Side-chain swaps in a nanobody against ubiquitin-specific protease 12

The target is ubiquitin-specific protease 12 from Pentapetalae, possibly a single domain of it: MQDLRPIPPPVKSKEEILLFFKLYDPLKEELRYVGRLFVKANGKPGEILTKLNEMSGFGPEEEIELFEEIKFEPKVMCEHIDKKLTFRGNQLEDGDIICFQKLPQVGSSEQRHYPDVPSFLEYVHNRQVFCEL

The starting nanobody, numbered sequentially along its chain, is: QVQLQESGGGLVQAGGSLRLSCAASGRLSYHYVFGWFRQAPGKEREFVAAVSSRPTIPYNADSVKGRFTISRDNAKNTVSLQMNSLKPEDTAVYYCAAGKRLKQLNTGNVYWGQGTQVTVSS

Predicted structure:
């Protein structure tokens, strides 16, 4: 199988980091893994938005927001990713998890309990604490 | 360079309240995250609370949830810890910490204050 490839498989260079991506669906209240990407640490999140949209079945110009999911035992924390900074400038490192979602719609009746990644991750944290009591 | 100075520690009876303050100076932006940690004699330093920058979200350790409230004032470059319903097991040296990202609070690659003693008597 591997001997059919015309070039070696991509390997992580010291200037690349491997990031893992989850899509938040506020209607389903679901955060699901959609894939992983090697990115150049000096690249910017804006360079991968079209690829993330493709991985999610969205139109190529769908507007999305990105957040880092941070494990901080036993909690899960969240921090916004600034599209104007590089991946390195956002302090993203190899193995980090990025949650993304469509921008919330303006002007519609919003009946969602957890409209965004930060509110959903806070809910997940609170449920874990409550269940352990 | 970032310098952190804690204040507000002291002796208090169980059930009482204290408010710790941490003044940050140096080249801070409003994007820094802040945390409070504590270390009791013979124990490892442990997480108490943190507050992120964008968005501003407070986080608390389970042992202090509902009793302690972290807050920040970006105009004054201060972070505070309101400690209510204090218990003897809250006795420790409390340290302010500042970093660029929440995950740095976990690794300890952050700026530290010198600590302030909190003693809760029964």
């Amino acid at each position: 199988m591997q001997d059919l490839r015309p070039i070696p498989p991509p390997v992580k260079s010291k200037e690349e980091i491997l990031l893992f991506f989850k899509l938040y669906d506020p209607l389903k209240e679901e955060l699901r893994y959609v894939g992983r990407l090697f990115v150049k640490a000096n690249g910017k999140p804006g360079e991968i938005l079209t690829k993330l949209n493709e991985m999610s079945g969205f139109g190529p110009e769908e507007e999305i927001e990105l957040f880092e999911e941070i494990k901080f035992e036993p909690k899960v924390m969240c921090e916004h990713i600034d599209k104007k900074l590089t991946f390195r400038g956002n302090q993203l490192e190899d193995g980090d998890i990025i949650c993304f979602q469509k921008l919330p719609q303006v002007g519609s009746s919003e009946q969602r309990h957890y409209p965004d990644v930060p509110s959903f991750l806070e809910y997940v944290h609170n449920r874990q604490v409550f269940c352990e009591l | 360079q970032v310098q952190l100075q804690e204040s507000g520690g002291g002796l208090v009876q169980a059930g009482g309240s204290l408010r710790l303050s941490c003044a940050a100076s140096g080249r801070l932006s409003y994007h820094y995250v802040f945390g409070w940690f504590r270390q009791a004699p013979g124990k490892e330093r442990e997480f108490v609370a943190a507050v992120s920058s964008r968005p501003t979200i407070p986080y608390n350790a389970d042992s202090v949830k509902g009793r302690f409230t972290i807050s920040r004032d970006n105009a004054k470059n201060t972070v505070s810890l309101q400690m209510n319903s204090l218990k003897p097991e809250d006795t420790a040296v409390y340290y302010c910490a500042a970093g660029k990202r929440l995950k740095q609070l976990n690794t300890g690659n952050v700026y530290w204050g010198q600590g302030t003693q909190v003693t809760v008597s029964s």

All structures and binding outcomes described here are computed, and none is measured.

If Pro55Val and Tyr59Thr are tested together, the variant should come out behind the starting design. These CDR2 swaps remove a backbone constraint and an aromatic ring. Neither nanobody is placed reliably on the target, so contacts cannot explain the result, and the starting sequence remains the working design.

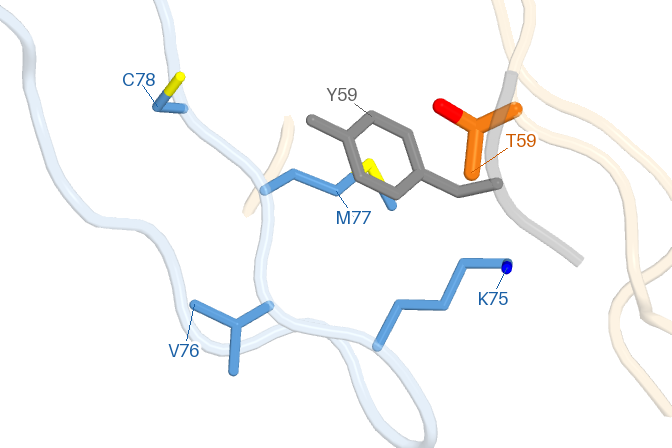
Tyr59Thr near target Lys75, Val76, Met77 and Cys78, with the old side chain gray, the new one orange and target residues blue. Only one of the repeated predictions is pictured each time, with dashes for its possible hydrogen bonds; the discussion ignores those that don't recur across predictions.

With Tyr59Phe alone, the binder may well bind less avidly, by prediction, and the swap is dropped. Phenylalanine keeps the ring and loses only the hydroxyl. That suggests a role for the hydroxyl, although the binding geometry is too uncertain to identify a partner.

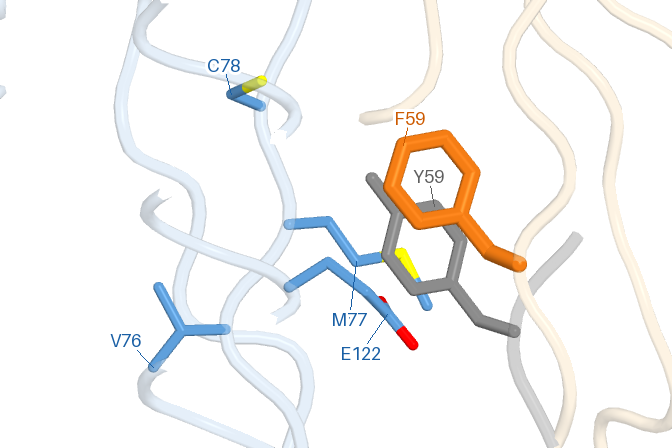
Tyr59Phe with target Val76, Met77, Cys78 and Glu122.

Pro55Asp is flagged as making little difference to predicted affinity. This CDR2 position appears to tolerate an acid in place of proline, but the complex remains poorly defined and the working design is unchanged.

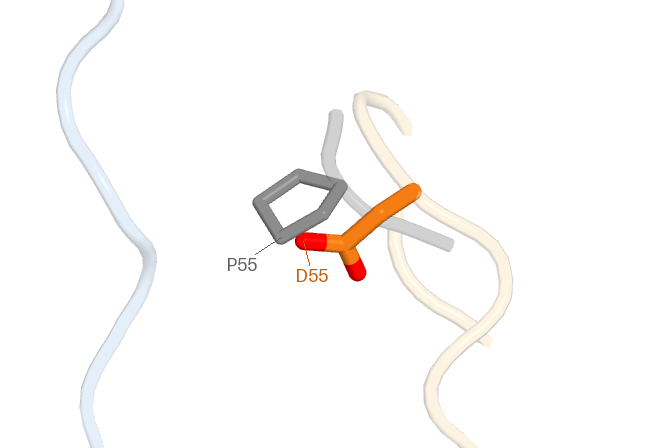
Pro55Asp, with no target residue close enough to draw.

A variant pairing Ile57Thr with Tyr59Thr is expected to fall behind the working design and is set aside. Both swaps leave a smaller side chain in CDR2, and no dependable model shows what they touch. Every replacement of Tyr59 so far accompanies a loss, which suggests that the tyrosine is worth keeping.

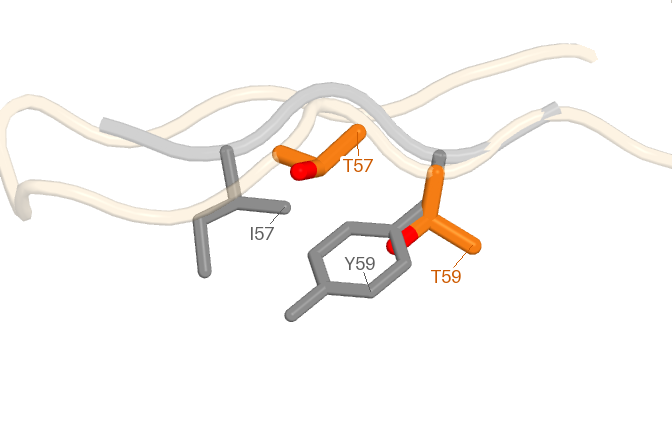
Ile57Thr and Tyr59Thr, with no target residue close enough to draw.

With Leu105Val in CDR3, the binder is predicted to hold the target less tightly, so leucine stays. Valine is also hydrophobic, but it is shorter and branches nearer the backbone. Without a settled binding mode, it is unclear whether either difference matters.

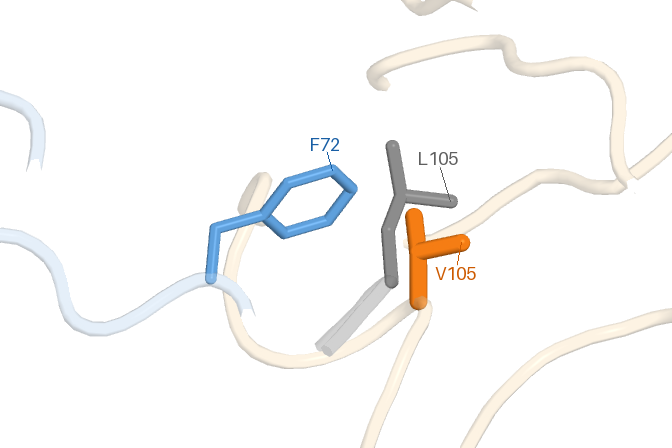
Leu105Val with target Phe72.

Lys100Tyr with Leu102Met carries a computed flag for possible affinity loss, and neither swap is kept. CDR3 trades a positive charge for an aromatic ring, and a branched side chain for a more flexible one. The docking remains uncertain, and the two effects cannot be separated.

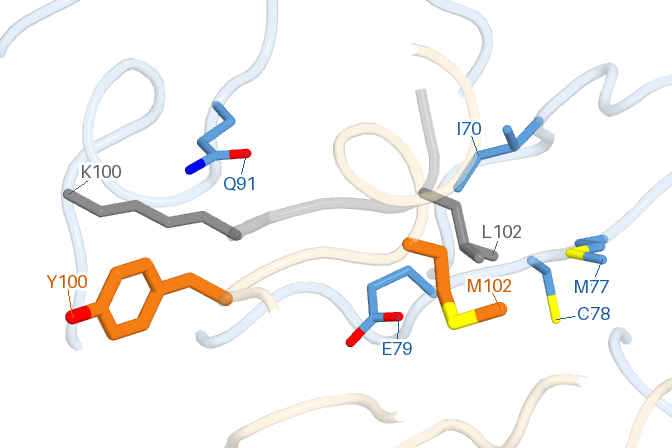
Lys100Tyr and Leu102Met with target Ile70, Met77, Cys78, Glu79 and Gln91.

If Arg54Leu and Asn106Pro are tested together, they are expected to trail the working design, which stays as it is. The first removes a charge from CDR2, and the second restricts the CDR3 backbone. No reliable contacts show which is responsible.

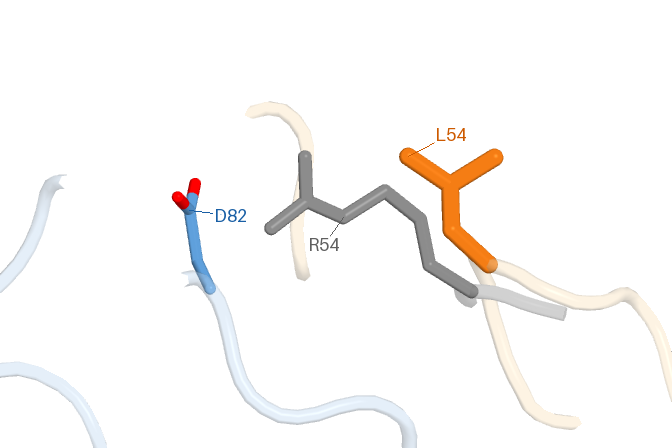
Arg54Leu with target Asp82.

With Tyr30Ser and Ile57Tyr, the modelled binder may well bind more avidly, and both swaps enter the working design. The nanobody now takes up a well-defined position. Tyr57 in CDR2 rests against target Glu122, while Ser30 in CDR1 makes no consistent contact. The broad ring at position 57 plausibly supplies useful packing surface, but removing the ring at position 30 could also contribute.

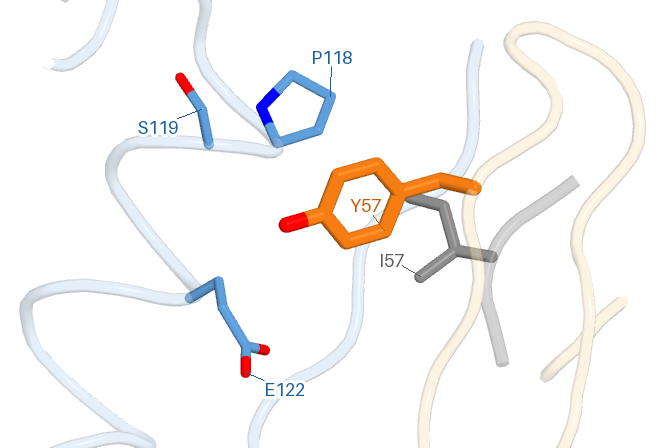
Ile57Tyr with target Pro118, Ser119 and Glu122.

Arg54Lys is flagged as roughly neutral for predicted affinity and is not adopted. Arg54 in CDR2 forms a salt bridge with target Asp82 and a backbone-to-backbone hydrogen bond with target His80, whereas lysine only grazes His80. Binder Tyr57 shifts from target Glu122 to Pro118. Binder Asn60 also loses its backbone hydrogen bond to target Lys75, and binder Asp62 leaves target Val129. These changes have little net effect.

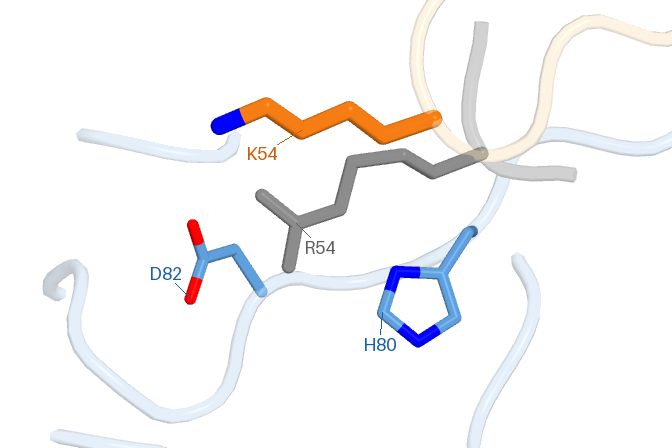
Arg54Lys with target His80 and Asp82.

If Arg54Ile is tested, it too is expected to come out level with the working design. Isoleucine keeps only a glancing contact with target His80, while binder Tyr57 gains packing against target Pro118. Since both a charged and a hydrophobic replacement are tolerated, the bridge to target Asp82 seems dispensable. Arginine is retained.

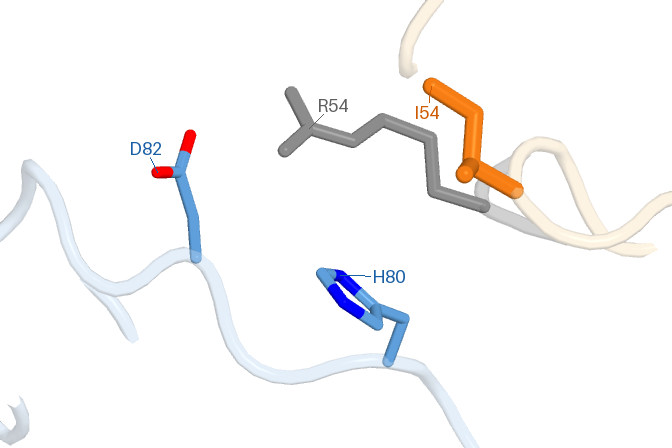
Arg54Ile with target His80 and Asp82.

With Leu102Ser, weaker binding is predicted, and the swap is dropped. Leu102 in CDR3 lies against target Met77 and Glu79 and makes a backbone hydrogen bond to Glu79. With serine, the nanobody no longer docks reliably. A small polar side chain probably cannot cover this target strand as leucine does.

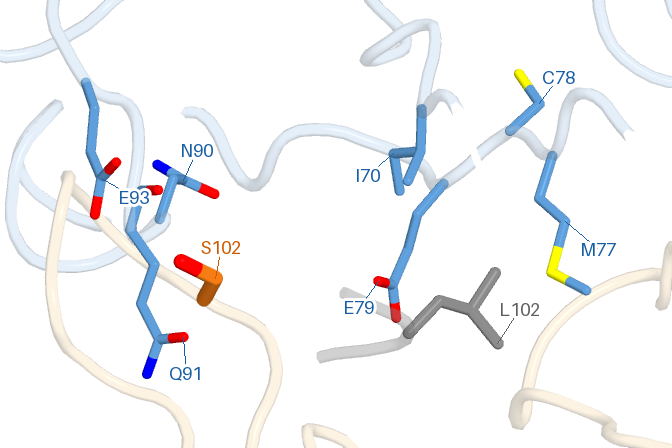
Leu102Ser with target residues including Ile70, Met77 and Glu79.

Ser52Leu with Gln104Asn carries a computed flag for possible affinity gain, and both swaps are carried forward. In CDR2, Ser52 has no lasting contact, whereas the larger leucine reaches target Glu79. In CDR3, Gln104 hydrogen-bonds to target Gln91, which the shorter asparagine only brushes in this model. Binder Leu102 gains packing against target Phe72, and binder Asp62 moves from target Val129 to His125. Binder Arg54 loses its backbone bond with target His80, while binder Lys65 draws away from the like charge of target Lys75. Added packing may outweigh the lost hydrogen bonds, though neither swap can be credited alone.

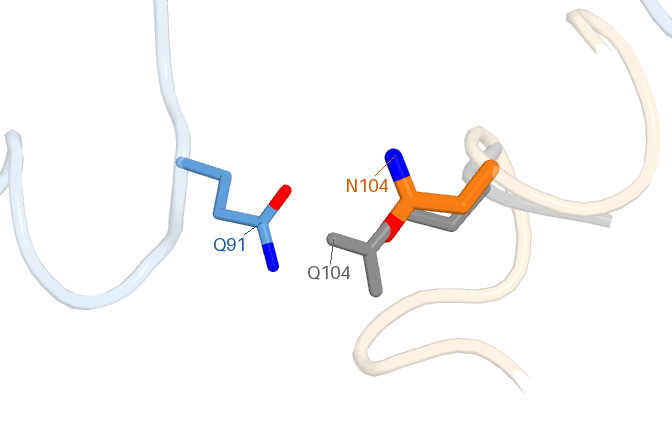
Gln104Asn with target Gln91.

A variant combining Tyr57Arg and Lys103Asn is expected to finish far behind the working design and is discarded. Before the swaps, Tyr57 sits against target Pro118, and Lys103 in CDR3 forms salt bridges with target Glu68 and Asp96 and a hydrogen bond to the target Gln91 backbone. Afterwards, no clear binding mode remains. Asparagine cannot balance those acids, and arginine may be a poor substitute for a ring against proline, so either swap could account for the loss.

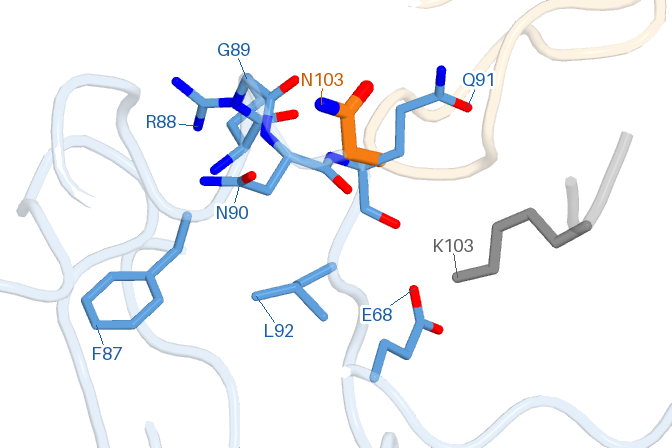
Lys103Asn with target residues including Glu68, Asn90 and Gln91.

With Asn106Asp, the binder is predicted to bind far less avidly, and the swap is rejected. Asn106 in CDR3 hydrogen-bonds to the backbone of target Lys71 and leans on target Phe72, while the aspartate variant cannot be placed with confidence. The side chains are similar in size, so the likely cost is a negative charge beside the phenyl ring, perhaps compounded by losing the amide as a hydrogen-bond donor.

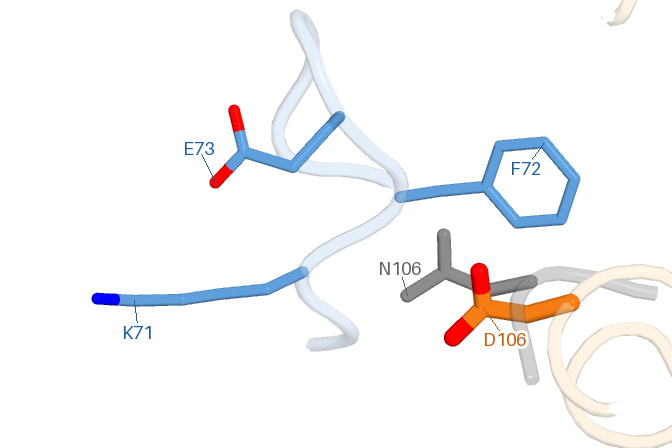
Asn106Asp with target Lys71, Phe72 and Glu73.

Val33Leu together with Asn106Asp is flagged for a large loss of predicted affinity, and neither is kept. Val33 in CDR1 makes only marginal contact with target Glu79, and the variant again lacks a defined position. Asn106Asp is damaging by itself, so this shows only that leucine at position 33 does not rescue it.

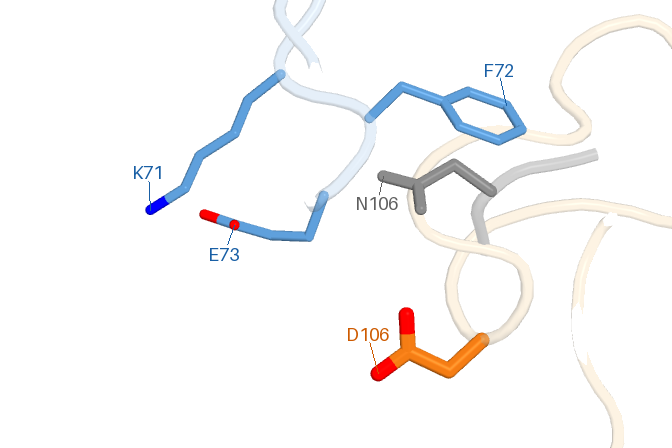
Asn106Asp in the paired variant, with target Lys71, Phe72 and Glu73.

If Asn106Leu is tested, it is expected to come out ahead, and it joins the working design. Leucine gives up the hydrogen bond to target Lys71 but keeps the packing against target Phe72. That bond therefore seems unnecessary, and the contrast with aspartate suggests that the site prefers a nonpolar partner. Elsewhere, binder Tyr57 gains a hydrogen bond to target Asp116, and binder Arg101 gains one to the target His80 backbone. Against this, binder Arg54 loses its bridge to target Asp82, binder Asn60 its backbone bond to target Lys75, and binder Leu102 its contact with target Phe72. Binder Lys65 also returns to the vicinity of target Lys75.

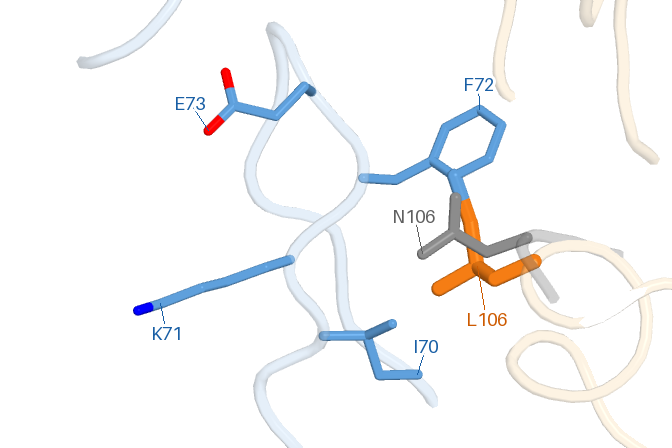
Asn106Leu with target Ile70, Lys71, Phe72 and Glu73.

With Lys100Glu, the modelled binder may well hold the target more tightly, and the swap is kept. Lys100 in CDR3 has no persistent target contact, and glutamate only skims target Glu79 and Gln91. These contacts do not explain the gain. One possibility is that the acid steadies a loop that also carries the positively charged Arg101 and Lys103.

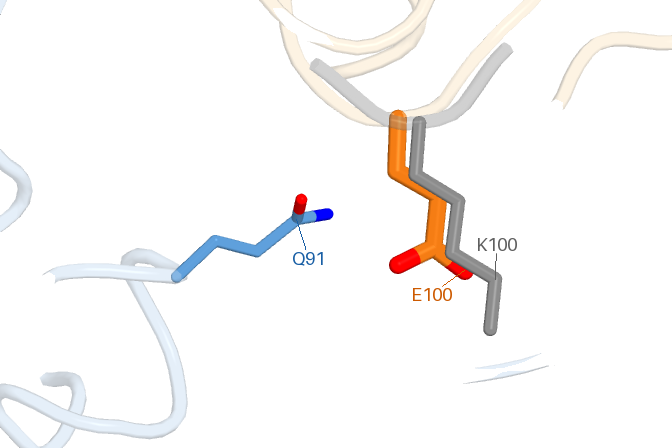
Lys100Glu with target Gln91.

Leu52His with Asn109Met is flagged for a large drop in predicted affinity and is not adopted. Leu52 packs against target Glu79, whereas Asn109 in CDR3 has no regular partner on the target. The variant has no reliable docking geometry. A rigid, polar histidine may fit poorly in the leucine's place, but an effect of the methionine cannot be excluded.

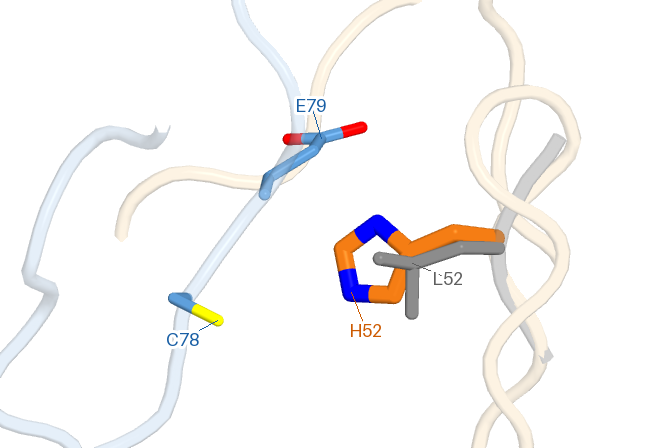
Leu52His with target Cys78 and Glu79.

The best design overall carries Tyr30Ser, Ser52Leu, Ile57Tyr, Lys100Glu, Gln104Asn and Asn106Leu. It is predicted to bind far better than the starting nanobody, through a confidently modelled interface.

Its sequence is: QVQLQESGGGLVQAGGSLRLSCAASGRLSSHYVFGWFRQAPGKEREFVAAVLSRPTYPYNADSVKGRFTISRDNAKNTVSLQMNSLKPEDTAVYYCAAGERLKNLLTGNVYWGQGTQVTVSS

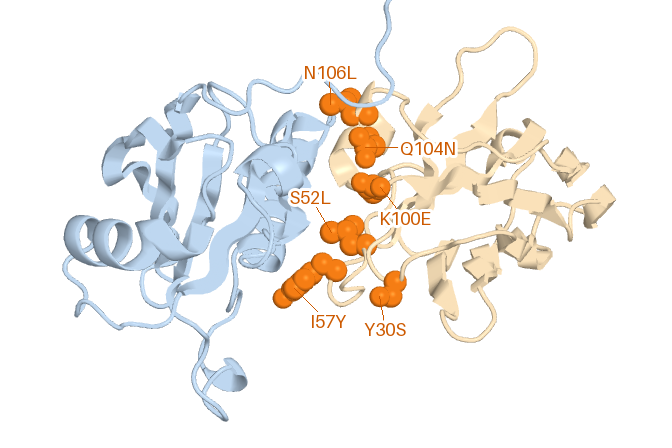
The whole final complex, with the target pale blue, the binder pale orange and side chains that differ from the start as orange spheres.

The predictions favor a binder that covers the target's strand surface around Ile70, Phe72, Met77 and Glu79 with nonpolar and aromatic side chains. Binder Leu102 lies across target Ile70, Met77 and Glu79, with binder Leu52 against Glu79 and binder Leu106 against Phe72. Framework Phe47 covers target Phe72 and Met77. Tyrosine suits binder position 59, where it packs against target Met77 and hydrogen-bonds to the Cys78 backbone, and position 57, where it meets target Asp116, Pro118 and Ser119.

Around this patch, the models favor complementary charges. Binder Lys103 pairs with target Glu68 and Asp96, and binder Arg101 with target Glu68 and Glu79. Framework Asp62 and Lys65 pair with target Lys75 and Glu122, respectively. In the final model, binder Asn104 hydrogen-bonds to target Gln91, and binder Arg54 reaches target Glu65 and His80, although position 54 tolerates lysine or isoleucine in an earlier design. Glutamate is preferred to lysine at binder position 100. The predictions argue most clearly against aspartate at binder position 106, and also against serine at 102, valine at 105 and phenylalanine at 59. Tyr57Arg with Lys103Asn and Leu52His with Asn109Met are strongly disfavored as pairs.